Student: The target is FabZ, the 3-hydroxyacyl-[acyl-carrier-protein] dehydratase of Zymomonas mobilis subsp. mobilis: MTETTEKVESIGPLDVKRVMAALPHRFPMLLVDRVETLIPGEKIVAIKAVTINEPFFTGHFPGNPIMPGVLIVEALAQAAGVLAIESLGLTGTGKLVYFMAINETKFRIPVEPGILLRLEVEFLQKRAKICKFKARALIEDKVAAETEFTAMIADPAN

The starting design is a 92-residue minibinder: SPEIKQYLELAKQAANGEDEPFITAILLALLADKAAELVKESGNPSEEDLKKAAEVKKISDDYSKKMRKEYGFPDAELVYKVDGNTLTAELR

Computed backbone of the complex, before any changes:
């Protein structure tokens, strides 16, 4: 008796145009520049280039630009959104990913301009319309932030 | 206070440009709480600082109301907890 195992193929790399096809976010709040690797149902590795010209450095802080920690979480949520849409076949269905909780969010090192922030998100589970993800943002090999998301798949509210 | 002014500017930017309402609502609540903490720690806050902190709080409350209505849960509560460098938040 022979068992056949089908592997889910990686989708990637994806440029920003492909990300824009998956997400409604636009300047200045689209925080994913590209995807390096996406394995549907499993994980995404995406990139945010953090530059001195980011709007969120306005006033945060004069002489000491630091990316607000919650915007790091926003970038991770956008990467999770891409992973969810591609993993669940949501493109063109009109359904959206609504985040409802963040758990155990830790901010470990500050994110300054001049780096590539690596956004790693793993799909933990899907049960009915509820999805959970584990996420990390890295500078090279150091974890700058990490969290877990709970999200709901739903039709857009009016 | 240059810090309170900065929090107000970031709050205005976040409230007007965000497409992820839940994360934005958390950011605004944190900015409002930080601005209020700075006023309390001042001991003698200026009238300008009091007004700016109140404005951040209003932006946060208005945005949270809008987000909960958009999600279909207008009576829910946005809850968050900061414990050291750890943040947990949920719509409850």
């Amino acid at each position: 008796m022979t068992e056949t195992t089908e592997k889910v193929e990686s989708i990637g790399p994806l440029d920003v145009k492909r990300v824009m096809a998956a997400l409604p976010h636009r300047f200045p709040m689209l925080l994913v520049d590209r995807v390096e690797t996406l394995i549907p149902g499993e994980k995404i590795v995406a990139i945010k280039a953090v530059t001195i010209n980011e709007p969120f450095f306005t006033g945060h802080f004069p002489g000491n630009p630091i990316m607000p920690g919650v915007l790091i979480v926003e970038a991770l949520a956008q990467a999770a959104g891409v992973l969810a849409i591609e993993s669940l076949g949501l493109t063109g269905t009109g359904k959206l990913v609504y985040f409802m909780a963040i758990n155990e969010t830790k901010f470990r090192i500050p994110v300054e301009p001049g780096i590539l922030l690596r956004l790693e998100v793993e799909f933990l589970q899907k049960r009915a319309k509820i999805c959970k993800f584990k996420a990390r943002a890295l500078i090279e090999d150091k974890v700058a932030a990490e969290t877990e998301f709970t999200a709901m798949i739903a039709d857009p509210a009016n | 206070s240059p810090e309170i002014k900065q929090y107000l500017e970031l709050a205005k930017q976040a409230a007007n440009g965000e497409d992820e309402p839940f994360i934005t609502a958390i950011l605004l609540a944190l900015l409002a709480d930080k601005a209020a903490e700075l006023v309390k720690e001042s001991g003698n806050p200026s009238e300008e600082d009091l007004k700016k902190a109140a404005e951040v709080k209003k932006i946060s409350d208005d945005y949270s109301k809008k987000m909960r209505k958009e999600y279909g849960f207008p009576d829910a509560e946005l809850v968050y907890k900061v414990d050291g460098n750890t943040l947990t938040a949920e719509l409850r």

How does it sit on the target?

Tutor: All the structures and binding effects here come from computation, not measurement. The binder's second strand pairs with a target strand, Leu87, Ala89 and Leu91 making backbone hydrogen bonds to the target's Thr105, Ile102 and Met100. Its second helix lies against that strand and the target helix bearing Val70, Val73 and Glu74, while its first helix meets the target loop around His60.

Student: The binder's Phe22, in the second helix, rests on the target's Phe99, Met100 and Ala101. Does Phe22Met strengthen binding?

Tutor: No, predicted binding gets weaker, and the variant cannot be placed reliably. A flexible methionine probably covers this stretch of strand less well than a flat ring.

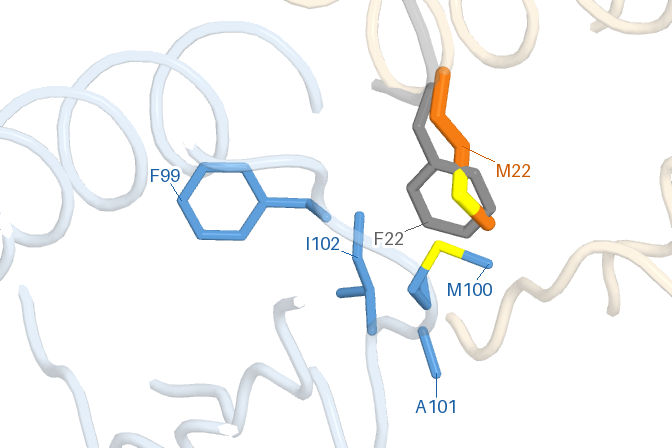
Phe22Met, with the old side chain in gray, the new one in orange, and target residues Phe99, Met100, Ala101 and Ile102 in blue. Throughout, dashed lines are the polar contacts of just the one model drawn; the text goes by what most predictions agree on, which may be fewer bonds.

Student: Thr88, on the binder's second strand, touches the target's Asn103 and hydrogen-bonds to its Glu104 backbone. Does binding get worse or better with Thr88Asn?

Tutor: Better, the predictions say, so this becomes the current lead. Asparagine keeps the hydrogen bond but leaves Asn103. The binder's Leu87 shifts its packing from target Phe107 to Thr105, and binder Gln6 loses target Pro62. These changes don't clearly explain the gain.

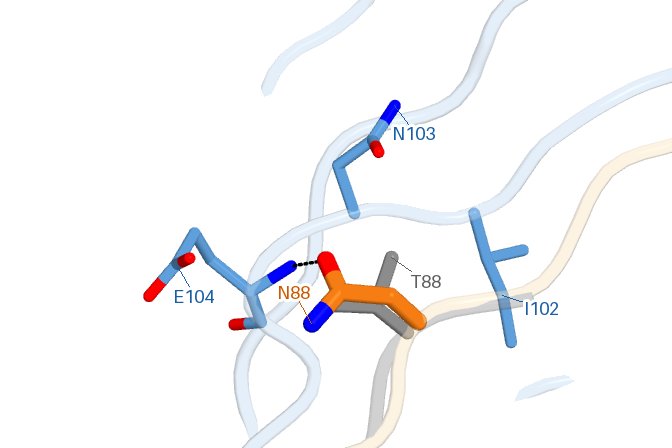
Thr88Asn beside the target's Ile102, Asn103 and Glu104.

Student: Back to the binder's Phe22, lying across target residues Phe99 to Ala101. If Phe22Leu were made, would binding suffer?

Tutor: Yes, it is expected to suffer. Leucine reaches the same residues, and binder Gln6 regains target Pro62, but the smaller side chain presumably offers less packing surface than the ring.

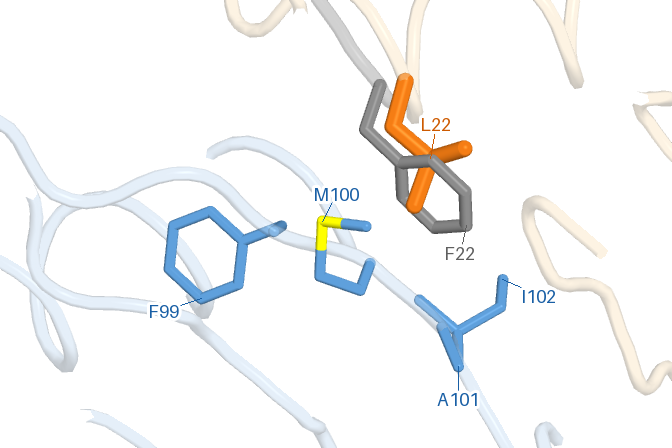
Phe22Leu against the target's Phe99, Met100, Ala101 and Ile102.

Student: Phe73, in a binder loop, contacts the target's Met100 and Met152. Does Phe73Tyr improve complementarity?

Tutor: No, modelled binding worsens greatly, and no dependable arrangement emerges. Tyrosine adds only a hydroxyl, which may be crowded or lack a hydrogen-bond partner beside those methionines.

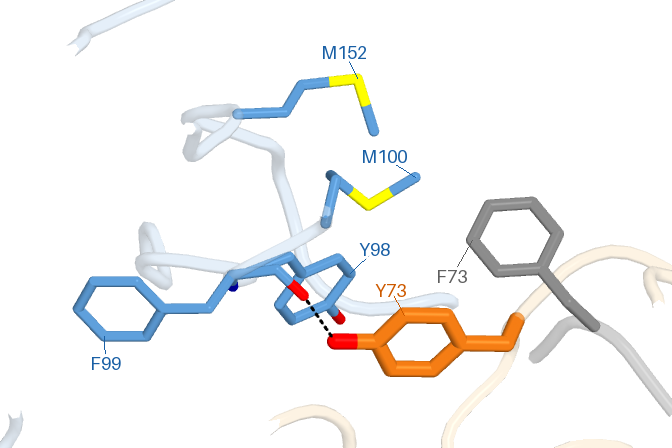
Phe73Tyr with the target's Tyr98, Phe99, Met100 and Met152.

Student: The binder's Ala89 both pairs with and packs against the target's Ile102. Does Ala89Tyr strengthen binding?

Tutor: No, computed binding gets far weaker, with the binder's position left uncertain. A space that suits a methyl group probably cannot take a ring without disturbing the paired strands.

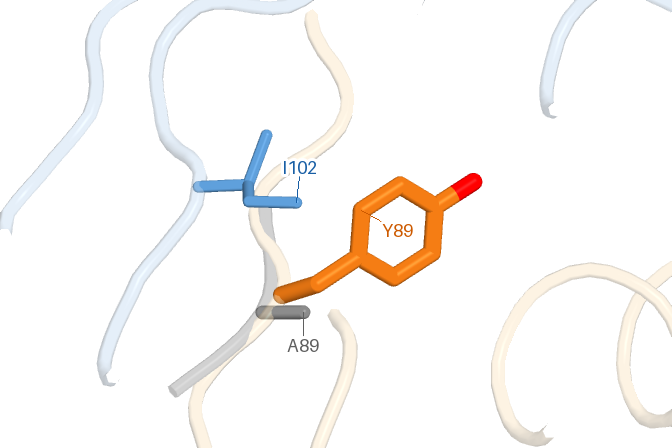
Ala89Tyr next to the target's Ile102.

Student: What about Phe22Ile, replacing the binder's ring over the target's Phe99, Met100 and Ala101? Worse or better?

Tutor: Much worse, by prediction, and no convincing complex forms. Isoleucine lacks the flat face, and its branching near the backbone may also sit poorly in this helix.

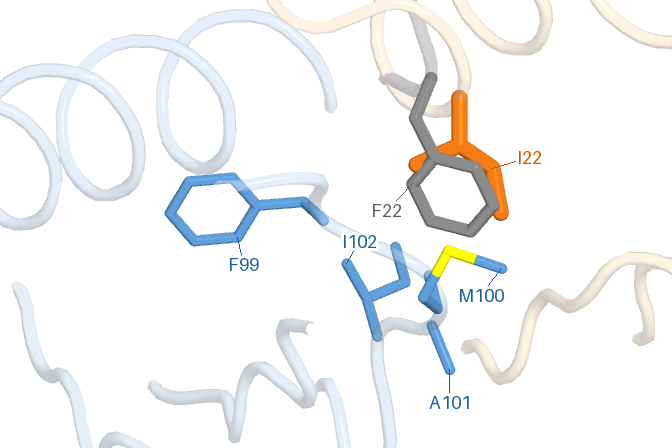
Phe22Ile beside the target strand from Phe99 to Ile102.

Student: Lys81, on the binder's first strand, has no lasting contact with the target. Would binding suffer with Lys81Ser?

Tutor: No, it is predicted to hold about steady. Serine doesn't engage the target either, which likely explains why losing the charge matters little. The current lead keeps lysine.

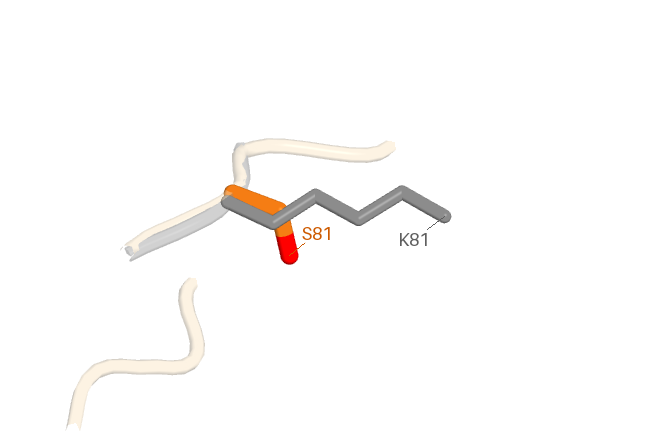
Lys81Ser, with no target residue near enough to be drawn.

Student: Returning to the binder's Ala89, against target Ile102, does Ala89Ile improve the fit?

Tutor: No, predicted binding worsens sharply, without a trustworthy placement. Since an aliphatic side chain fails here as the aromatic one does, bulk seems to be the problem.

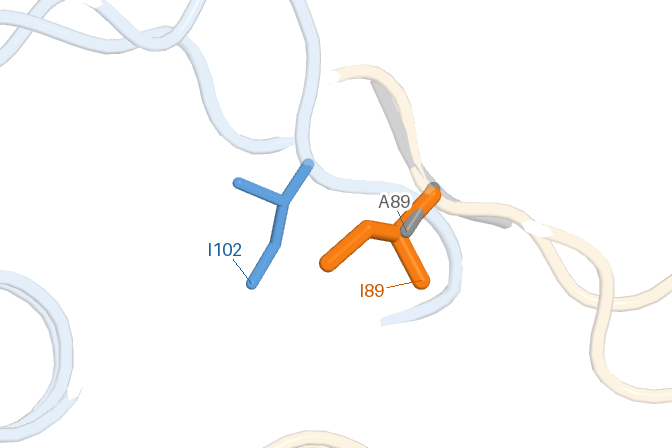
Ala89Ile next to the target's Ile102.

Student: On that same binder strand, Leu87 leans on the target's Ile102 and Thr105 and hydrogen-bonds to the latter through its backbone. Does Leu87Gly strengthen binding?

Tutor: No, it is computed to be far weaker, and the binder finds no clear seat. Glycine could still make backbone bonds, but it removes the hydrophobic packing and probably loosens the strand.

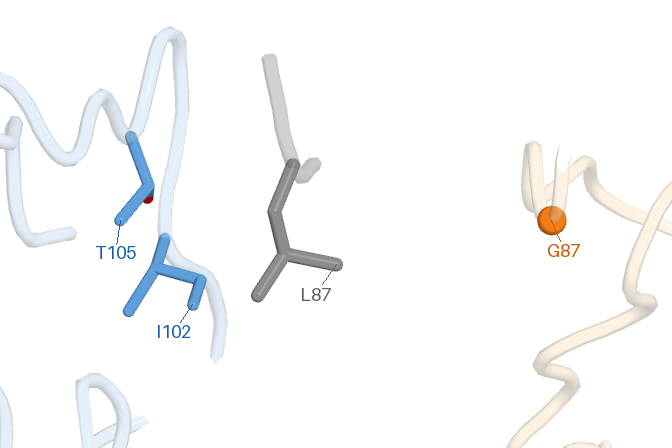
Leu87Gly, with the variant laid onto the earlier design's pose, near the target's Ile102 and Thr105.

Student: Leu30, in the binder's second helix, only grazes the target's Val70. Is binding worse or better with Leu30Tyr?

Tutor: Worse, going by the predictions. Tyrosine contacts the target's His60, Pro68 and Val70 and hydrogen-bonds to His60, so the contacts alone don't explain the decline. Accommodating the ring may carry a cost.

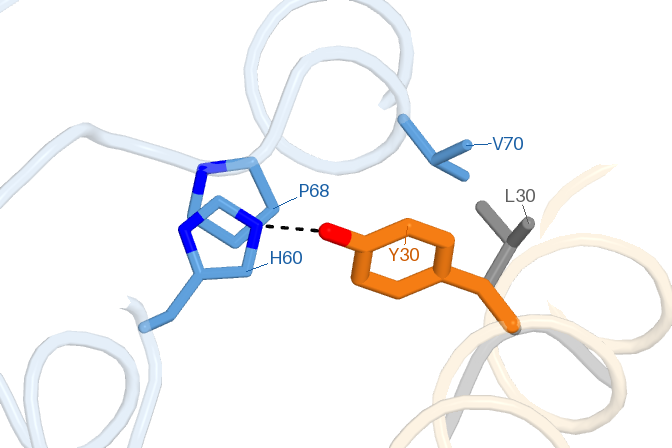
Leu30Tyr, with the old binder laid onto the new pose, by the target's His60, Pro68 and Val70.

Student: Ile23, in the same binder helix, sits against the target's Val73 and Glu74. If Ile23His were made, would binding suffer?

Tutor: Yes, modelled binding suffers badly, and the complex is poorly defined. Histidine might seem a partner for glutamate, but a polar ring probably cannot replace isoleucine's hydrophobic fit against the target helix.

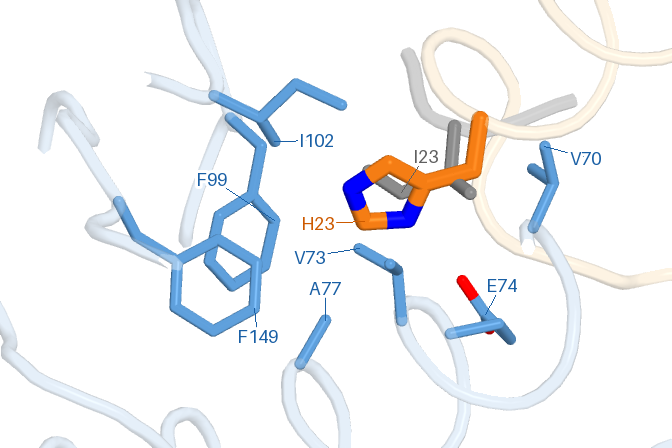
Ile23His among target residues including Val70, Val73, Glu74 and Ala77.

Student: Given that light touch between binder Leu30 and target Val70, does Leu30Trp improve complementarity?

Tutor: No, predicted binding worsens. Tryptophan reaches the target's His60, Pro68 and Val70. Binder Gln6 gains target Pro55 and Thr58, and binder Tyr7 hydrogen-bonds to the target's Gly59 backbone. However, the binder's Thr86 and Glu90 lose target Glu104 and Ala101, suggesting that a large ring here nudges the binder from its preferred position.

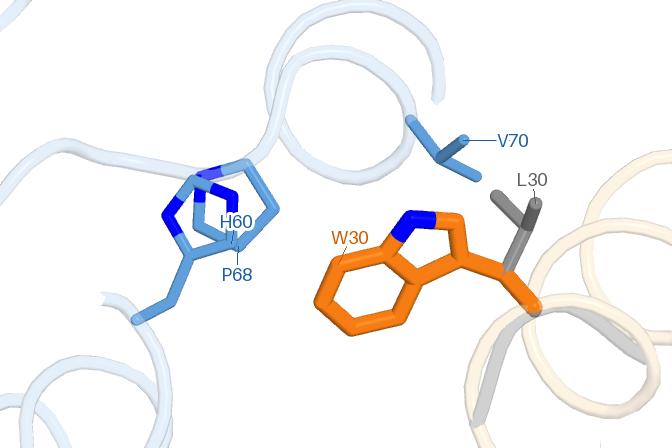
Leu30Trp, with the old binder laid onto the new pose, by the target's His60, Pro68 and Val70.

Student: The binder's Phe22 still covers the target's Phe99, Met100 and Ala101. Does Phe22Arg strengthen binding?

Tutor: No, binding is expected to be far weaker, and no reliable docking results. Arginine likely pays both for losing the ring and for bringing a charge onto a nonpolar patch.

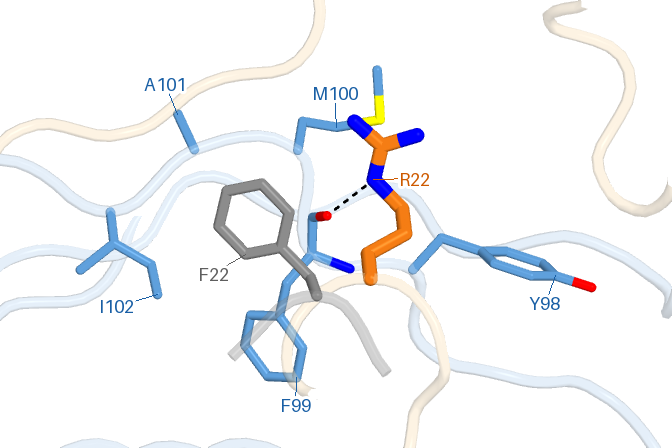
Phe22Arg alongside the target strand from Tyr98 to Ile102.

Student: Gln13, in the binder's first helix, just brushes the target's Pro55. Does binding get worse or better with Gln13Met?

Tutor: Far better, by prediction, and it joins Thr88Asn in the current lead. Methionine nestles against the target's Pro28 and Pro55, whose nonpolar rings probably suit it better than an amide. Elsewhere, binder Glu20 hydrogen-bonds to target His25 and contacts target Glu74, which also gains a hydrogen bond from binder Thr24.

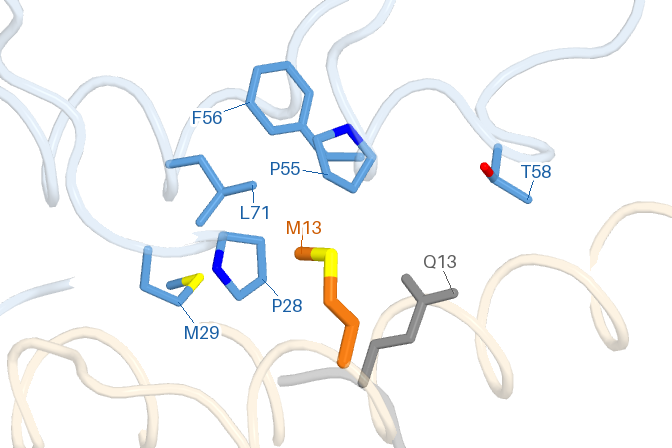
Gln13Met among target residues including Pro28, Met29, Pro55 and Phe56.

Student: Glu90, on the binder's second strand, touches the target's Ala101. Would binding suffer with Glu90Leu?

Tutor: Yes, computed binding suffers. Leucine keeps that contact and adds none, while the hydrogen bond from binder Thr24 to target Glu74 disappears. The cause is unclear, though this position may prefer a polar side chain.

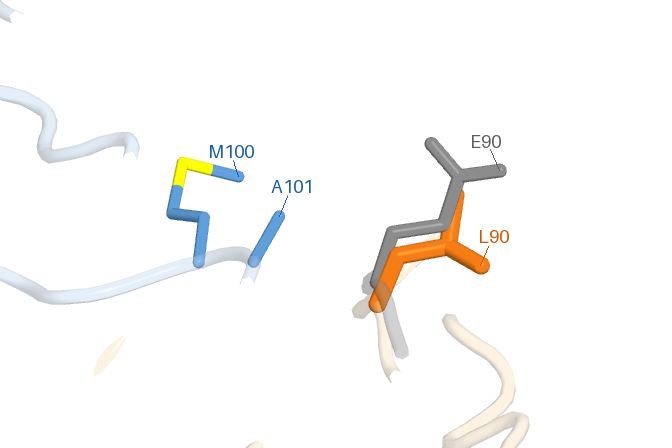
Glu90Leu beside the target's Met100 and Ala101.

Student: Asp19, in a binder loop, rests on the target's Met29, close to the target's similarly charged Glu74. Does Asp19Gly improve complementarity?

Tutor: Yes, predicted binding improves, and the substitution is kept. Glycine only skims the target's His25, Met29, Glu74 and Gln78. The backbone of binder Glu18 gains a hydrogen bond to His25, although binder Thr24 loses its bond to Glu74. Relief of charge repulsion is a plausible reason, perhaps helped by a more flexible loop.

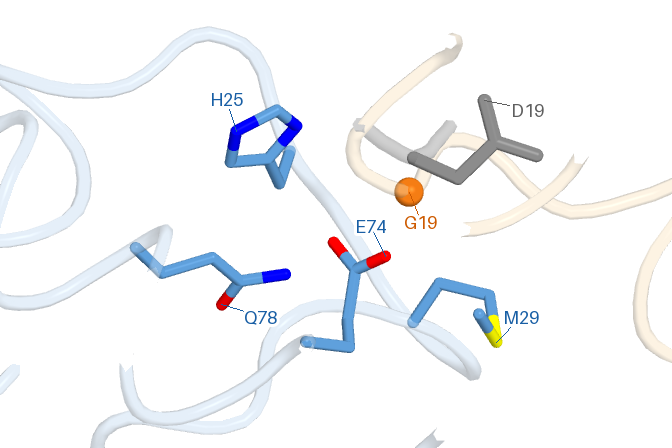
Asp19Gly with the target's His25, Met29, Glu74 and Gln78.

Student: Which design comes out best overall?

Tutor: The one carrying Thr88Asn, Gln13Met and Asp19Gly: SPEIKQYLELAKMAANGEGEPFITAILLALLADKAAELVKESGNPSEEDLKKAAEVKKISDDYSKKMRKEYGFPDAELVYKVDGNTLNAELR

It is predicted to bind far better than the start, with a confidently modelled interface. In this complex, its Met13 lies against the target's Met29 and Phe56.

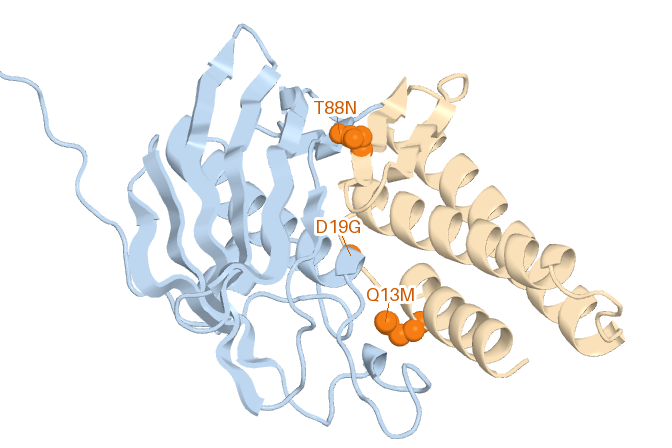
The whole final complex, with the target in pale blue, the binder in pale orange, and side chains that differ from the start as orange spheres.

Student: So what does this target want from a binder?

Tutor: The predictions favor a binder strand paired with the target from Met100 to Thr105, with leucine's hydrophobic bulk at binder position 87, a small alanine at 89, asparagine over threonine at 88 and glutamate over leucine at 90. Around it they favor well-fitted nonpolar side chains: binder Phe22 across target Phe99 to Ala101, binder Ile23 against target Val73, binder Phe73 by target Met100 and Met152, and binder Met13 on the patch around target Met29 and Phe56. Near the target's Glu74, they prefer glycine to aspartate at binder position 19.

They argue against adding polarity or charge at those hydrophobic anchors, trading the ring at 22 for an aliphatic chain, stripping the side chain from 87 or enlarging 89. They also disfavor large rings at binder position 30, even though these make more contacts.